# Nanobody substitutions at the interface with Hhal_0948

The target was the UPF0235 protein Hhal_0948 from Halorhodospira.

Target sequence: MPWITPDPEQDAWLVHVRVTPRAKRESLDVEGERLRVRLNTPPVDGKANTALRKLLARQFGVAKSAVSLLRGERSRDKTVRITAPKQWPAGLPHPGEPPAP

Starting nanobody, numbered sequentially along the chain: DVQLVESGGGLVQPGGSLRLSCAASGRGSSLGAMGWFRQAPGKEREFIGAIPIFSGKAYYAVSEKGRFTISRDNSKNTLYLQMNSLRPEDTAVYYCAAKENFSITRSAERYDYWGQGTLVTVSS

The predicted pose of the binder on its target:
Amino acid sequence: MPWITPDPEQDAWLVHVRVTPRAKRESLDVEGERLRVRLNTPPVDGKANTALRKLLARQFGVAKSAVSLLRGERSRDKTVRITAPKQWPAGLPHPGEPPAP
Amino acid sequence: DVQLVESGGGLVQPGGSLRLSCAASGRGSSLGAMGWFRQAPGKEREFIGAIPIFSGKAYYAVSEKGRFTISRDNSKNTLYLQMNSLRPEDTAVYYCAAKENFSITRSAERYDYWGQGTLVTVSS
């Protein structure tokens, strides 16, 4: 199952995220079927989810309101909807693109 | 300020094949996705499928049964629709559409640019 799939009914993409809180620096890495998102926030649900939405909004070039947490509000494994992204995060593969060696 | 021009429509017998092209010109750097729609007489415009401009992977309407293939040639800024095993119910005006963001949608109102359409007639 790919880390990102289209949601054409919502003009959006669904991203399957795994959050690593308390990281020294923020990063995004595709790891198999998930996007690993490293955040330097504590693992308190509200703060990590807010930081996640802010980071993804910046990376995909949308307002925070276009980043919706659909599943996993209290879990490290989350499903996030990103509506109508205007850019693609640098260094991440495009949908259907084979991973770099 | 993007212009889309479809070509390749015409008359074809049932069971035949046809390849449509859509040439895009103008401010090409602002496009994020392109797709195909069709409209049969007396019916609503129907989504066929779309492709993000950065990818070779197309996404198709759920009702699509694998007879159509969407592809894109970045070097020629051209979108293609390969149609196989054509049936009389495939008779329609086929439209190329484009939008500035990278998401895929079946909703025609979300597409910013449209071609003039090319008529495909499938008849004995």

All structures here were computed, and every effect on binding is a prediction drawn from them rather than a measurement.

## CDR3 against target D11 and A12

In trial 1, the predicted outcome of S103→W for engagement of the target was a large loss. S103, in the binder's CDR3, had hydrogen-bonded to both the side chain and the backbone of target D11 while resting against target D11 and A12. The tryptophan variant could not be placed on the target with confidence, so its contacts were unknown. A bulky indole probably could not fit where the small hydroxyl had made its two bonds. The starting design remained the baseline, the best design so far.

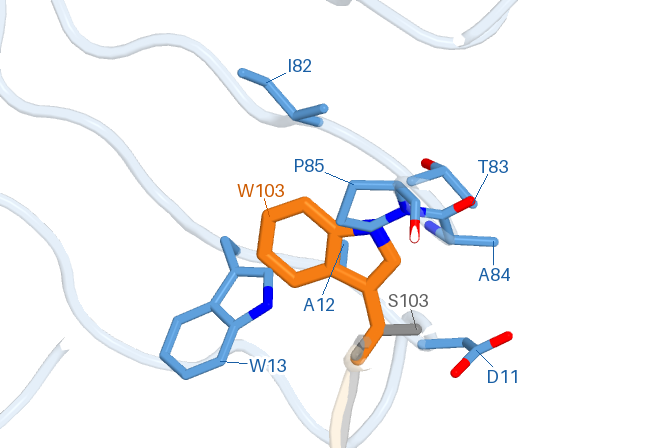
S103→W laid onto the earlier design's pose, with the old side chain in gray, the new one in orange, and target residues including D11, A12 and W13 in blue. Here and below, any dashes link polar atoms that lie close in one sampled model; some don't hold up in repeat predictions, and the text doesn't count them.

Trial 2 made S103→R, which, per the model, probably lowered affinity for the target sharply. No reliable pose emerged. Arginine often pairs well with aspartate, but its charged group sits at the end of a long chain, and it likely could not reproduce serine's short-range bonds to target D11. The binder kept S103.

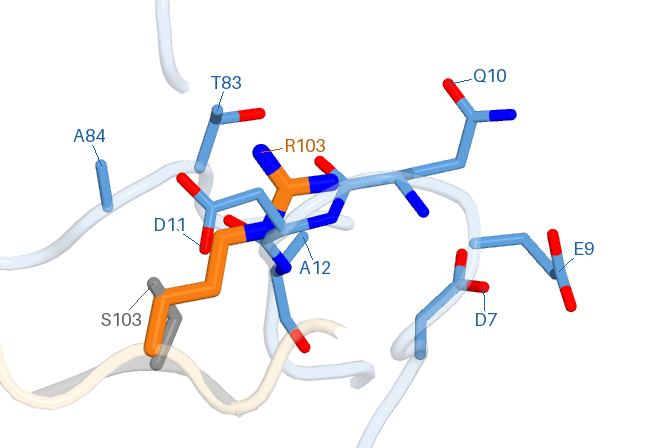
S103→R laid onto the earlier design's pose, near target D7, E9, Q10, D11 and A12.

## CDR2 and CDR3 around target W13 and A84

Carrying P52→Y in trial 3, the nanobody was predicted to be a stronger binder than the baseline. P52, in CDR2, had lain against target W13. Tyrosine kept that contact and also reached target H94, which suggested that a larger aromatic side chain covered these two rings better. The gain came even though binder F54 lost its packing with target W88 and P95, and binder Y59 lost its contact with target P6. This variant became the baseline.

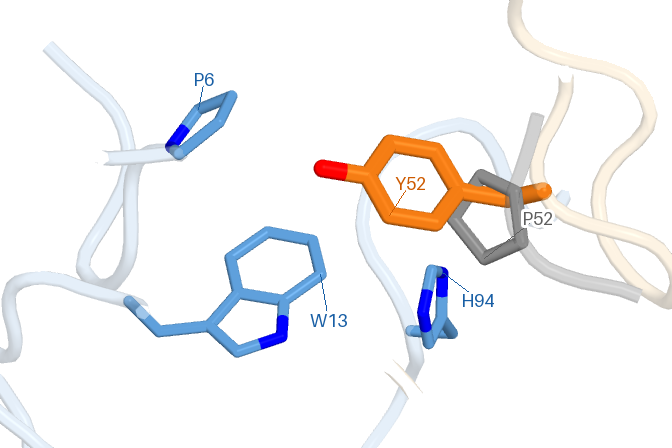
P52→Y beside target P6, W13 and H94.

With N101→D in place in trial 4, the binder appeared in the model to underperform the baseline. N101, in CDR3, had touched target A84, and aspartate did the same, but it also brought a negative charge close to target D11. Since the two side chains are almost the same shape, repulsion between the carboxylates was the likeliest cause. The substitution was dropped.

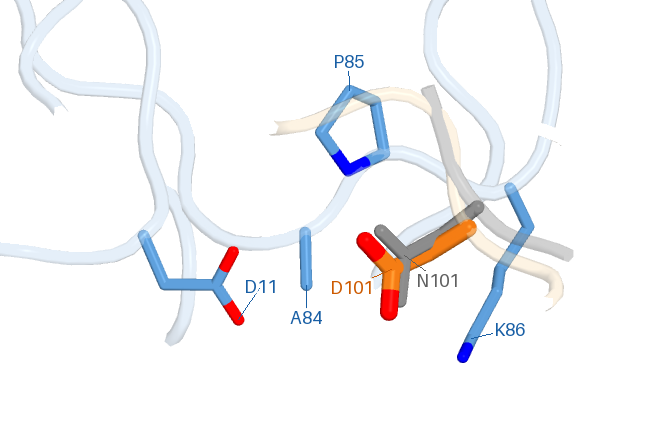
N101→D with target D11, A84, P85 and K86.

The Y52→V/I104→R variant of trial 5 was expected to bind the target far more weakly than the baseline. Binder Y52 had been packed against target W13 and H94, while I104, in CDR3, had only grazed target D7, P8, D11 and A12. The model found no convincing arrangement for the new complex. Valine offered less surface than tyrosine, and arginine put a long, charged side chain in place of a compact, nonpolar one, but this trial could not separate the two effects. Neither substitution was kept.

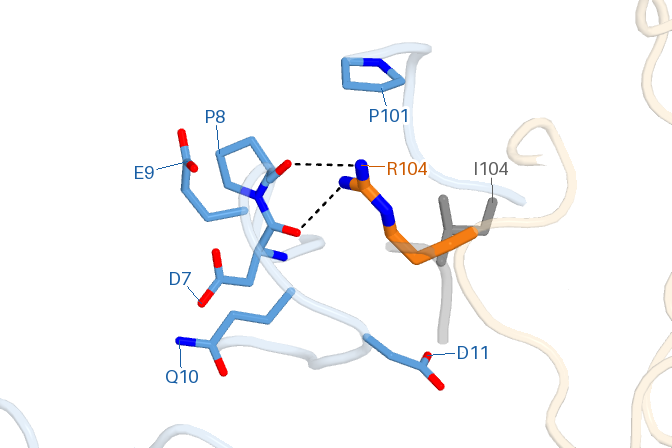
I104→R, one of the two substitutions, with target D7, P8, E9, Q10 and D11.

With Y52→G in trial 6, the modelled complex seemed much more loosely bound. Glycine left no side chain to meet target W13 and H94, and the binder's position became uncertain. It may also have made CDR2 more flexible. Proline had supported a bound pose and tyrosine had improved on it, so the position appeared to reward packing surface. Y52 stayed.

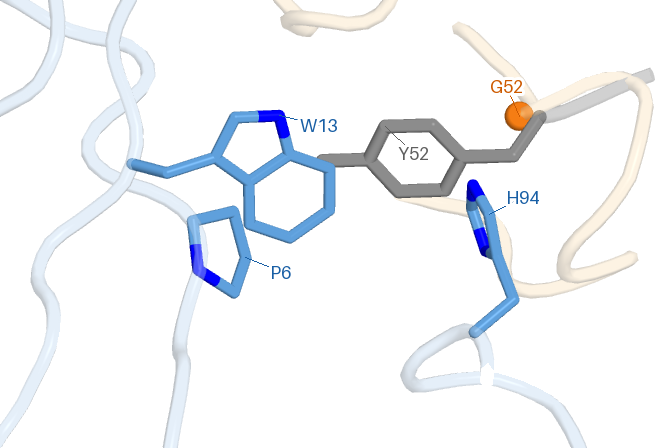
Y52→G beside target P6, W13 and H94.

## Hydroxyl side chains facing target P8, D11 and P95

In trial 7, the computed result of S103→N was a steep loss of target engagement. The serine in the baseline still made both hydrogen bonds to target D11, whereas the asparagine variant had no dependable pose. Asparagine is polar and only modestly larger, so the ability to hydrogen-bond was apparently not enough without serine's length and geometry. The baseline was unchanged.

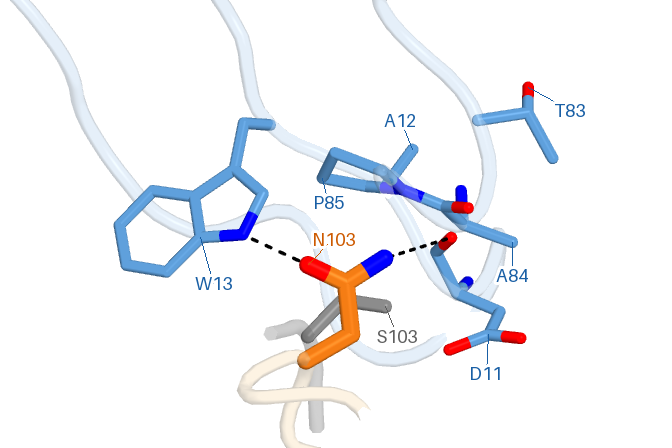
S103→N among target D11, A12, W13, T83, A84 and P85.

Trial 8 made T105→G, which according to the model probably cut affinity by a wide margin. T105, in CDR3, had hydrogen-bonded to the backbone of target P8 and leaned on target D11. Glycine has neither the hydroxyl nor the methyl group, and the variant could not be positioned reliably. Threonine seemed to help fasten CDR3 to this target loop, and it was retained.

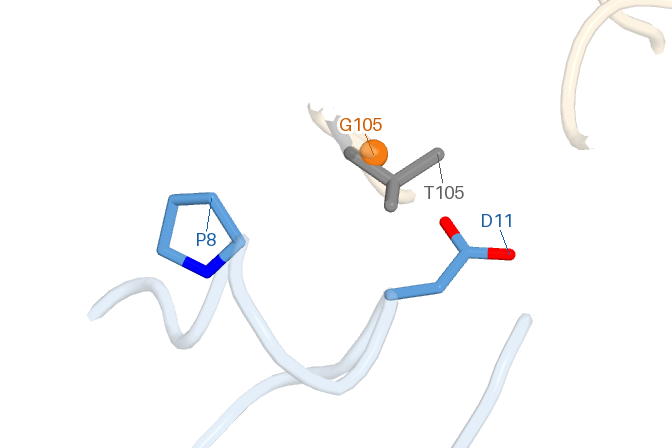
T105→G with target P8 and D11.

Carrying S55→G/S103→G in trial 9, the nanobody was predicted to be a far weaker binder than the baseline. S55, in CDR2, had hydrogen-bonded to the backbone of target P95 and touched target G96, while binder S103 had held target D11. Both hydroxyls went at once and no trustworthy pose remained, so the loss could not be assigned to either site. Because glycine cannot crowd its neighbors, missing bonds or floppier loops were the more plausible explanations. Both serines were kept.

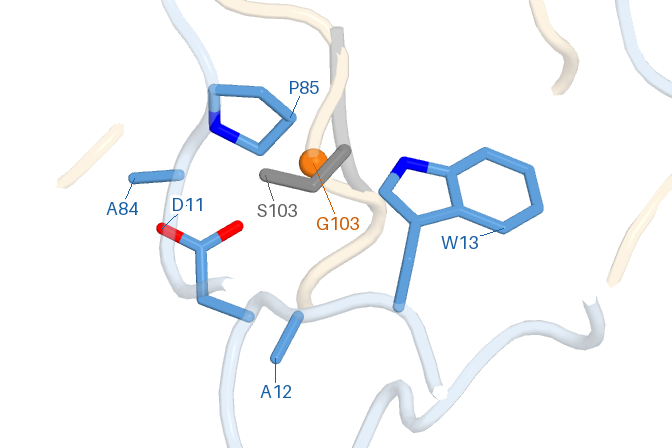
S103→G, one of the two substitutions, with target D11, A12, W13, A84 and P85.

## The middle of CDR3 and its surroundings

With F102→L in place in trial 10, the binder appeared in the model to outbind the baseline. F102, in CDR3, had made hydrogen bonds through its backbone to target W13 and to the backbone of target P85, and had packed against target P85 and Q87. Leucine preserved all of this and added contacts with target K86 and W88, although binder Y52 lost touch with target H94. The branched aliphatic side chain probably settled into this loop more easily than a flat, rigid ring. L102 joined Y52 in the baseline.

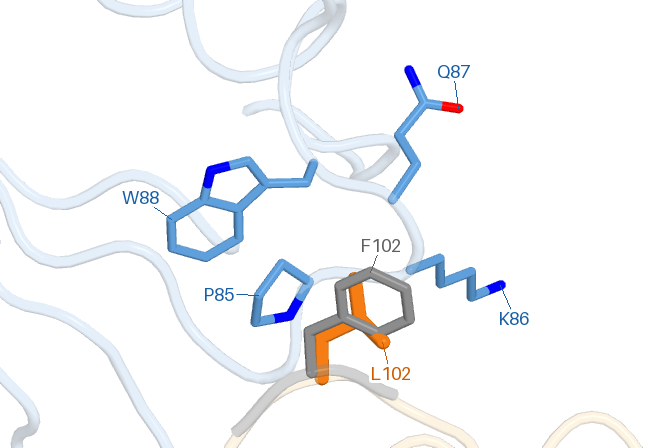
F102→L against target P85, K86, Q87 and W88.

The I104→R variant of trial 11 was expected to bind much more weakly than the baseline. Binder I104 had made only glancing contact with target D7, P8, D11 and A12, yet the arginine variant had no credible pose. Those light contacts did not explain so large an effect. Isoleucine may have helped shape CDR3, or arginine may have lacked room despite the acidic residues nearby. The result suggested that I104→R alone could have sufficed for the loss in trial 5, leaving the effect of V52 unknown. I104 stayed.

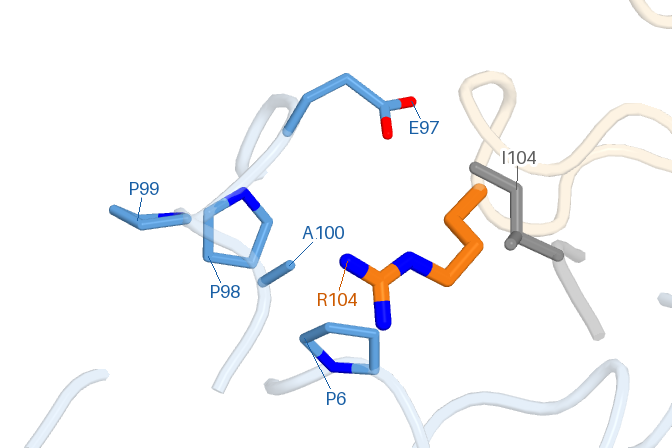
I104→R with target P6, E97, P98, P99 and A100.

With S103→N in trial 12, now alongside L102, the predicted complex seemed far more loosely bound. Serine had again been bonded to target D11 and nestled against target D11 and A12, and asparagine again left the pose unresolved. Changing the neighboring residue had evidently not made position 103 more tolerant. The substitution was discarded.

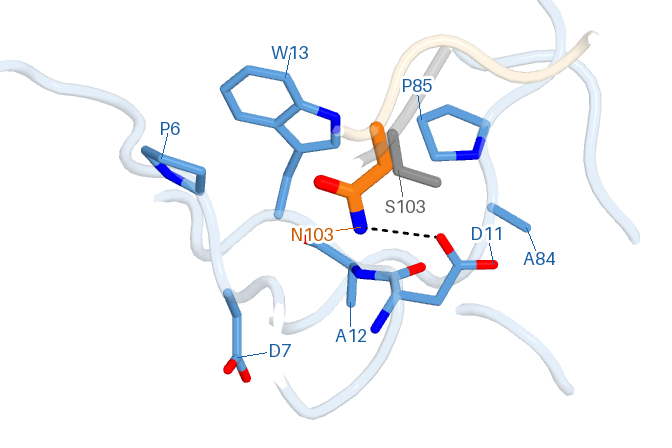
S103→N with target residues including D7, D11, A12 and W13.

In trial 13, the predicted outcome of Y59→Q/L102→F was a large loss of engagement. In CDR2, Y59 had rested on target P8, whereas glutamine touched target P6 instead. Phenylalanine at binder position 102 kept the backbone hydrogen bonds but gave up leucine's contact with target W88, and binder S103 no longer packed against target A12. Undoing the gain of trial 10 probably explained part of the drop. The drop was larger than that gain, which hinted that a polar glutamine at position 59 also carried a cost. The baseline kept Y59 and L102.

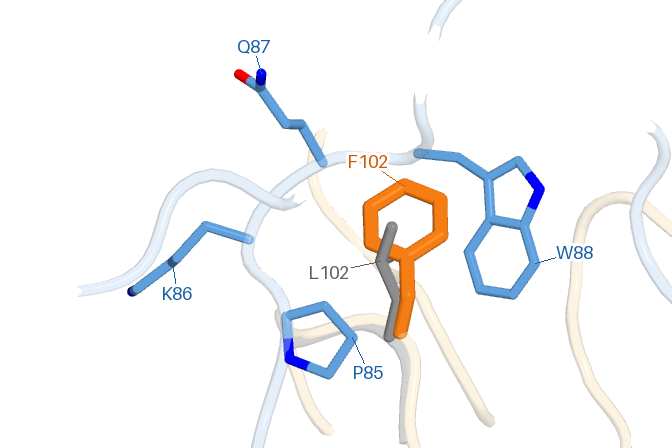
L102→F, one of the two substitutions, against target P85, K86, Q87 and W88.

Trial 14 made N101→S, which, per the model, probably boosted affinity for the target. Serine touched target A84 just as asparagine had, and the only added contact lay in CDR2, between binder K57 and target G96. The contacts therefore gave no clear reason for the gain. Taken with trial 4, the result was consistent with a preference for a small, uncharged side chain next to target A84 and D11. S101 was carried forward.

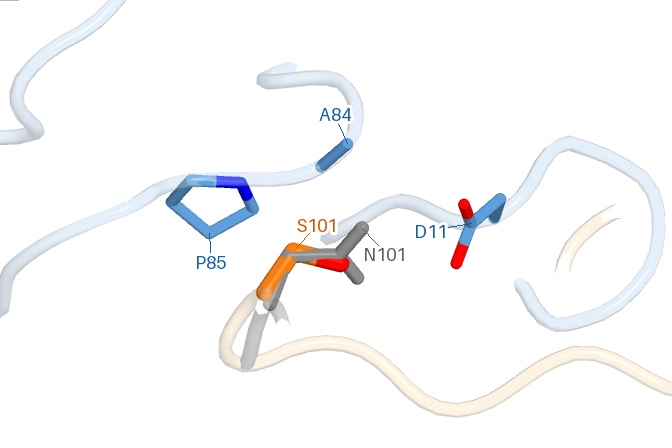
N101→S with target D11, A84 and P85.

## CDR2 and CDR3 at the rim of the interface

Carrying A58→M in trial 15, the nanobody was predicted to bind about as well as the baseline. Neither alanine nor methionine at this CDR2 position made a consistent contact with the target, so the longer side chain apparently had nothing to add. The contact between binder K57 and target G96 disappeared at no evident cost, which argued against it as the source of the previous gain. A58 was retained.

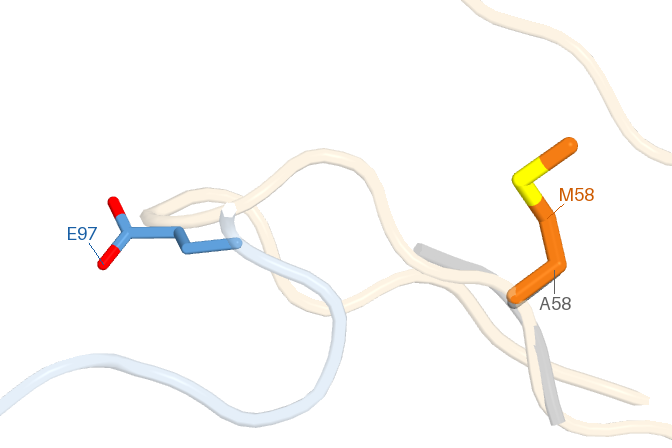
A58→M with target E97.

With Y59→L/S107→R in place in trial 16, the binder appeared in the model to outbind the baseline. Leucine, in CDR2, packed against target P8 as tyrosine had, preserving the nonpolar contact that glutamine had lacked. In CDR3, S107 had made no lasting contact, while arginine just brushed target E9 and Q10. A positive charge near this acidic loop may have helped, though R107 formed no salt bridge, or leucine may have fitted the proline better. Neither substitution was tested alone, and both were carried forward.

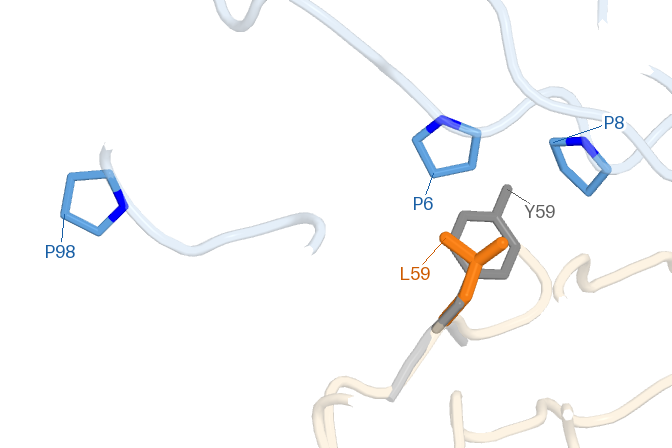
Y59→L, one of the two substitutions, with target P6, P8 and P98.

## The whole interface

The best design overall was the trial 16 variant, which differed from the start by P52→Y/Y59→L/N101→S/F102→L/S107→R. It was predicted to bind far better than the starting nanobody, and its interface was modelled with confidence.

Final sequence: DVQLVESGGGLVQPGGSLRLSCAASGRGSSLGAMGWFRQAPGKEREFIGAIYIFSGKALYAVSEKGRFTISRDNSKNTLYLQMNSLRPEDTAVYYCAAKESLSITRRAERYDYWGQGTLVTVSS

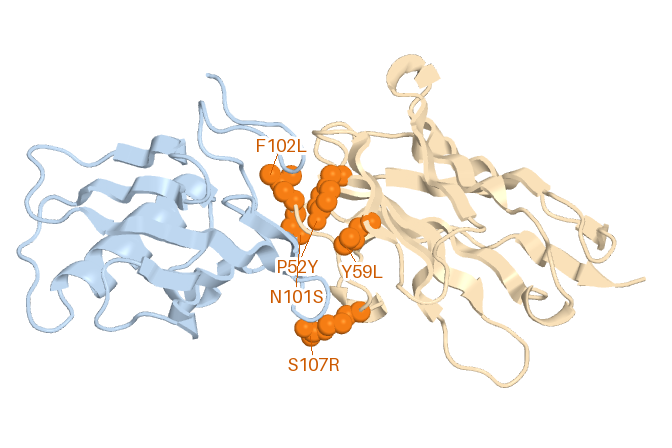
The whole final complex, with the target in pale blue, the binder in pale orange and the side chains that differ from the start as orange spheres.

The predictions favored a binder whose CDR3 held two stretches of the target, P8 to W13 and A84 to W88. Along the first, they called for short hydroxyl side chains, with S103 bonded to target D11 and T105 to the backbone of target P8. Positive charges complemented the acidic residues there. In the final model, binder K99 and R110 formed salt bridges with target D11, and binder R106 with target E9, although no trial varied these positions. Along the second stretch, the predictions preferred a small, neutral serine at binder position 101 and a leucine at 102, which combined backbone hydrogen bonds with packing from target P85 to W88.

In CDR2, the predictions favored an aromatic side chain at position 52 against target W13 and, less certainly, a hydrophobic one at 59 against target P8. They argued against anything larger than serine at binder position 103, a negative charge at 101, and glycine at 52 or 105. Positive charge had to be well placed: arginine was accommodated at the rim, at position 107, but at 103 or 104 it was predicted to weaken binding severely.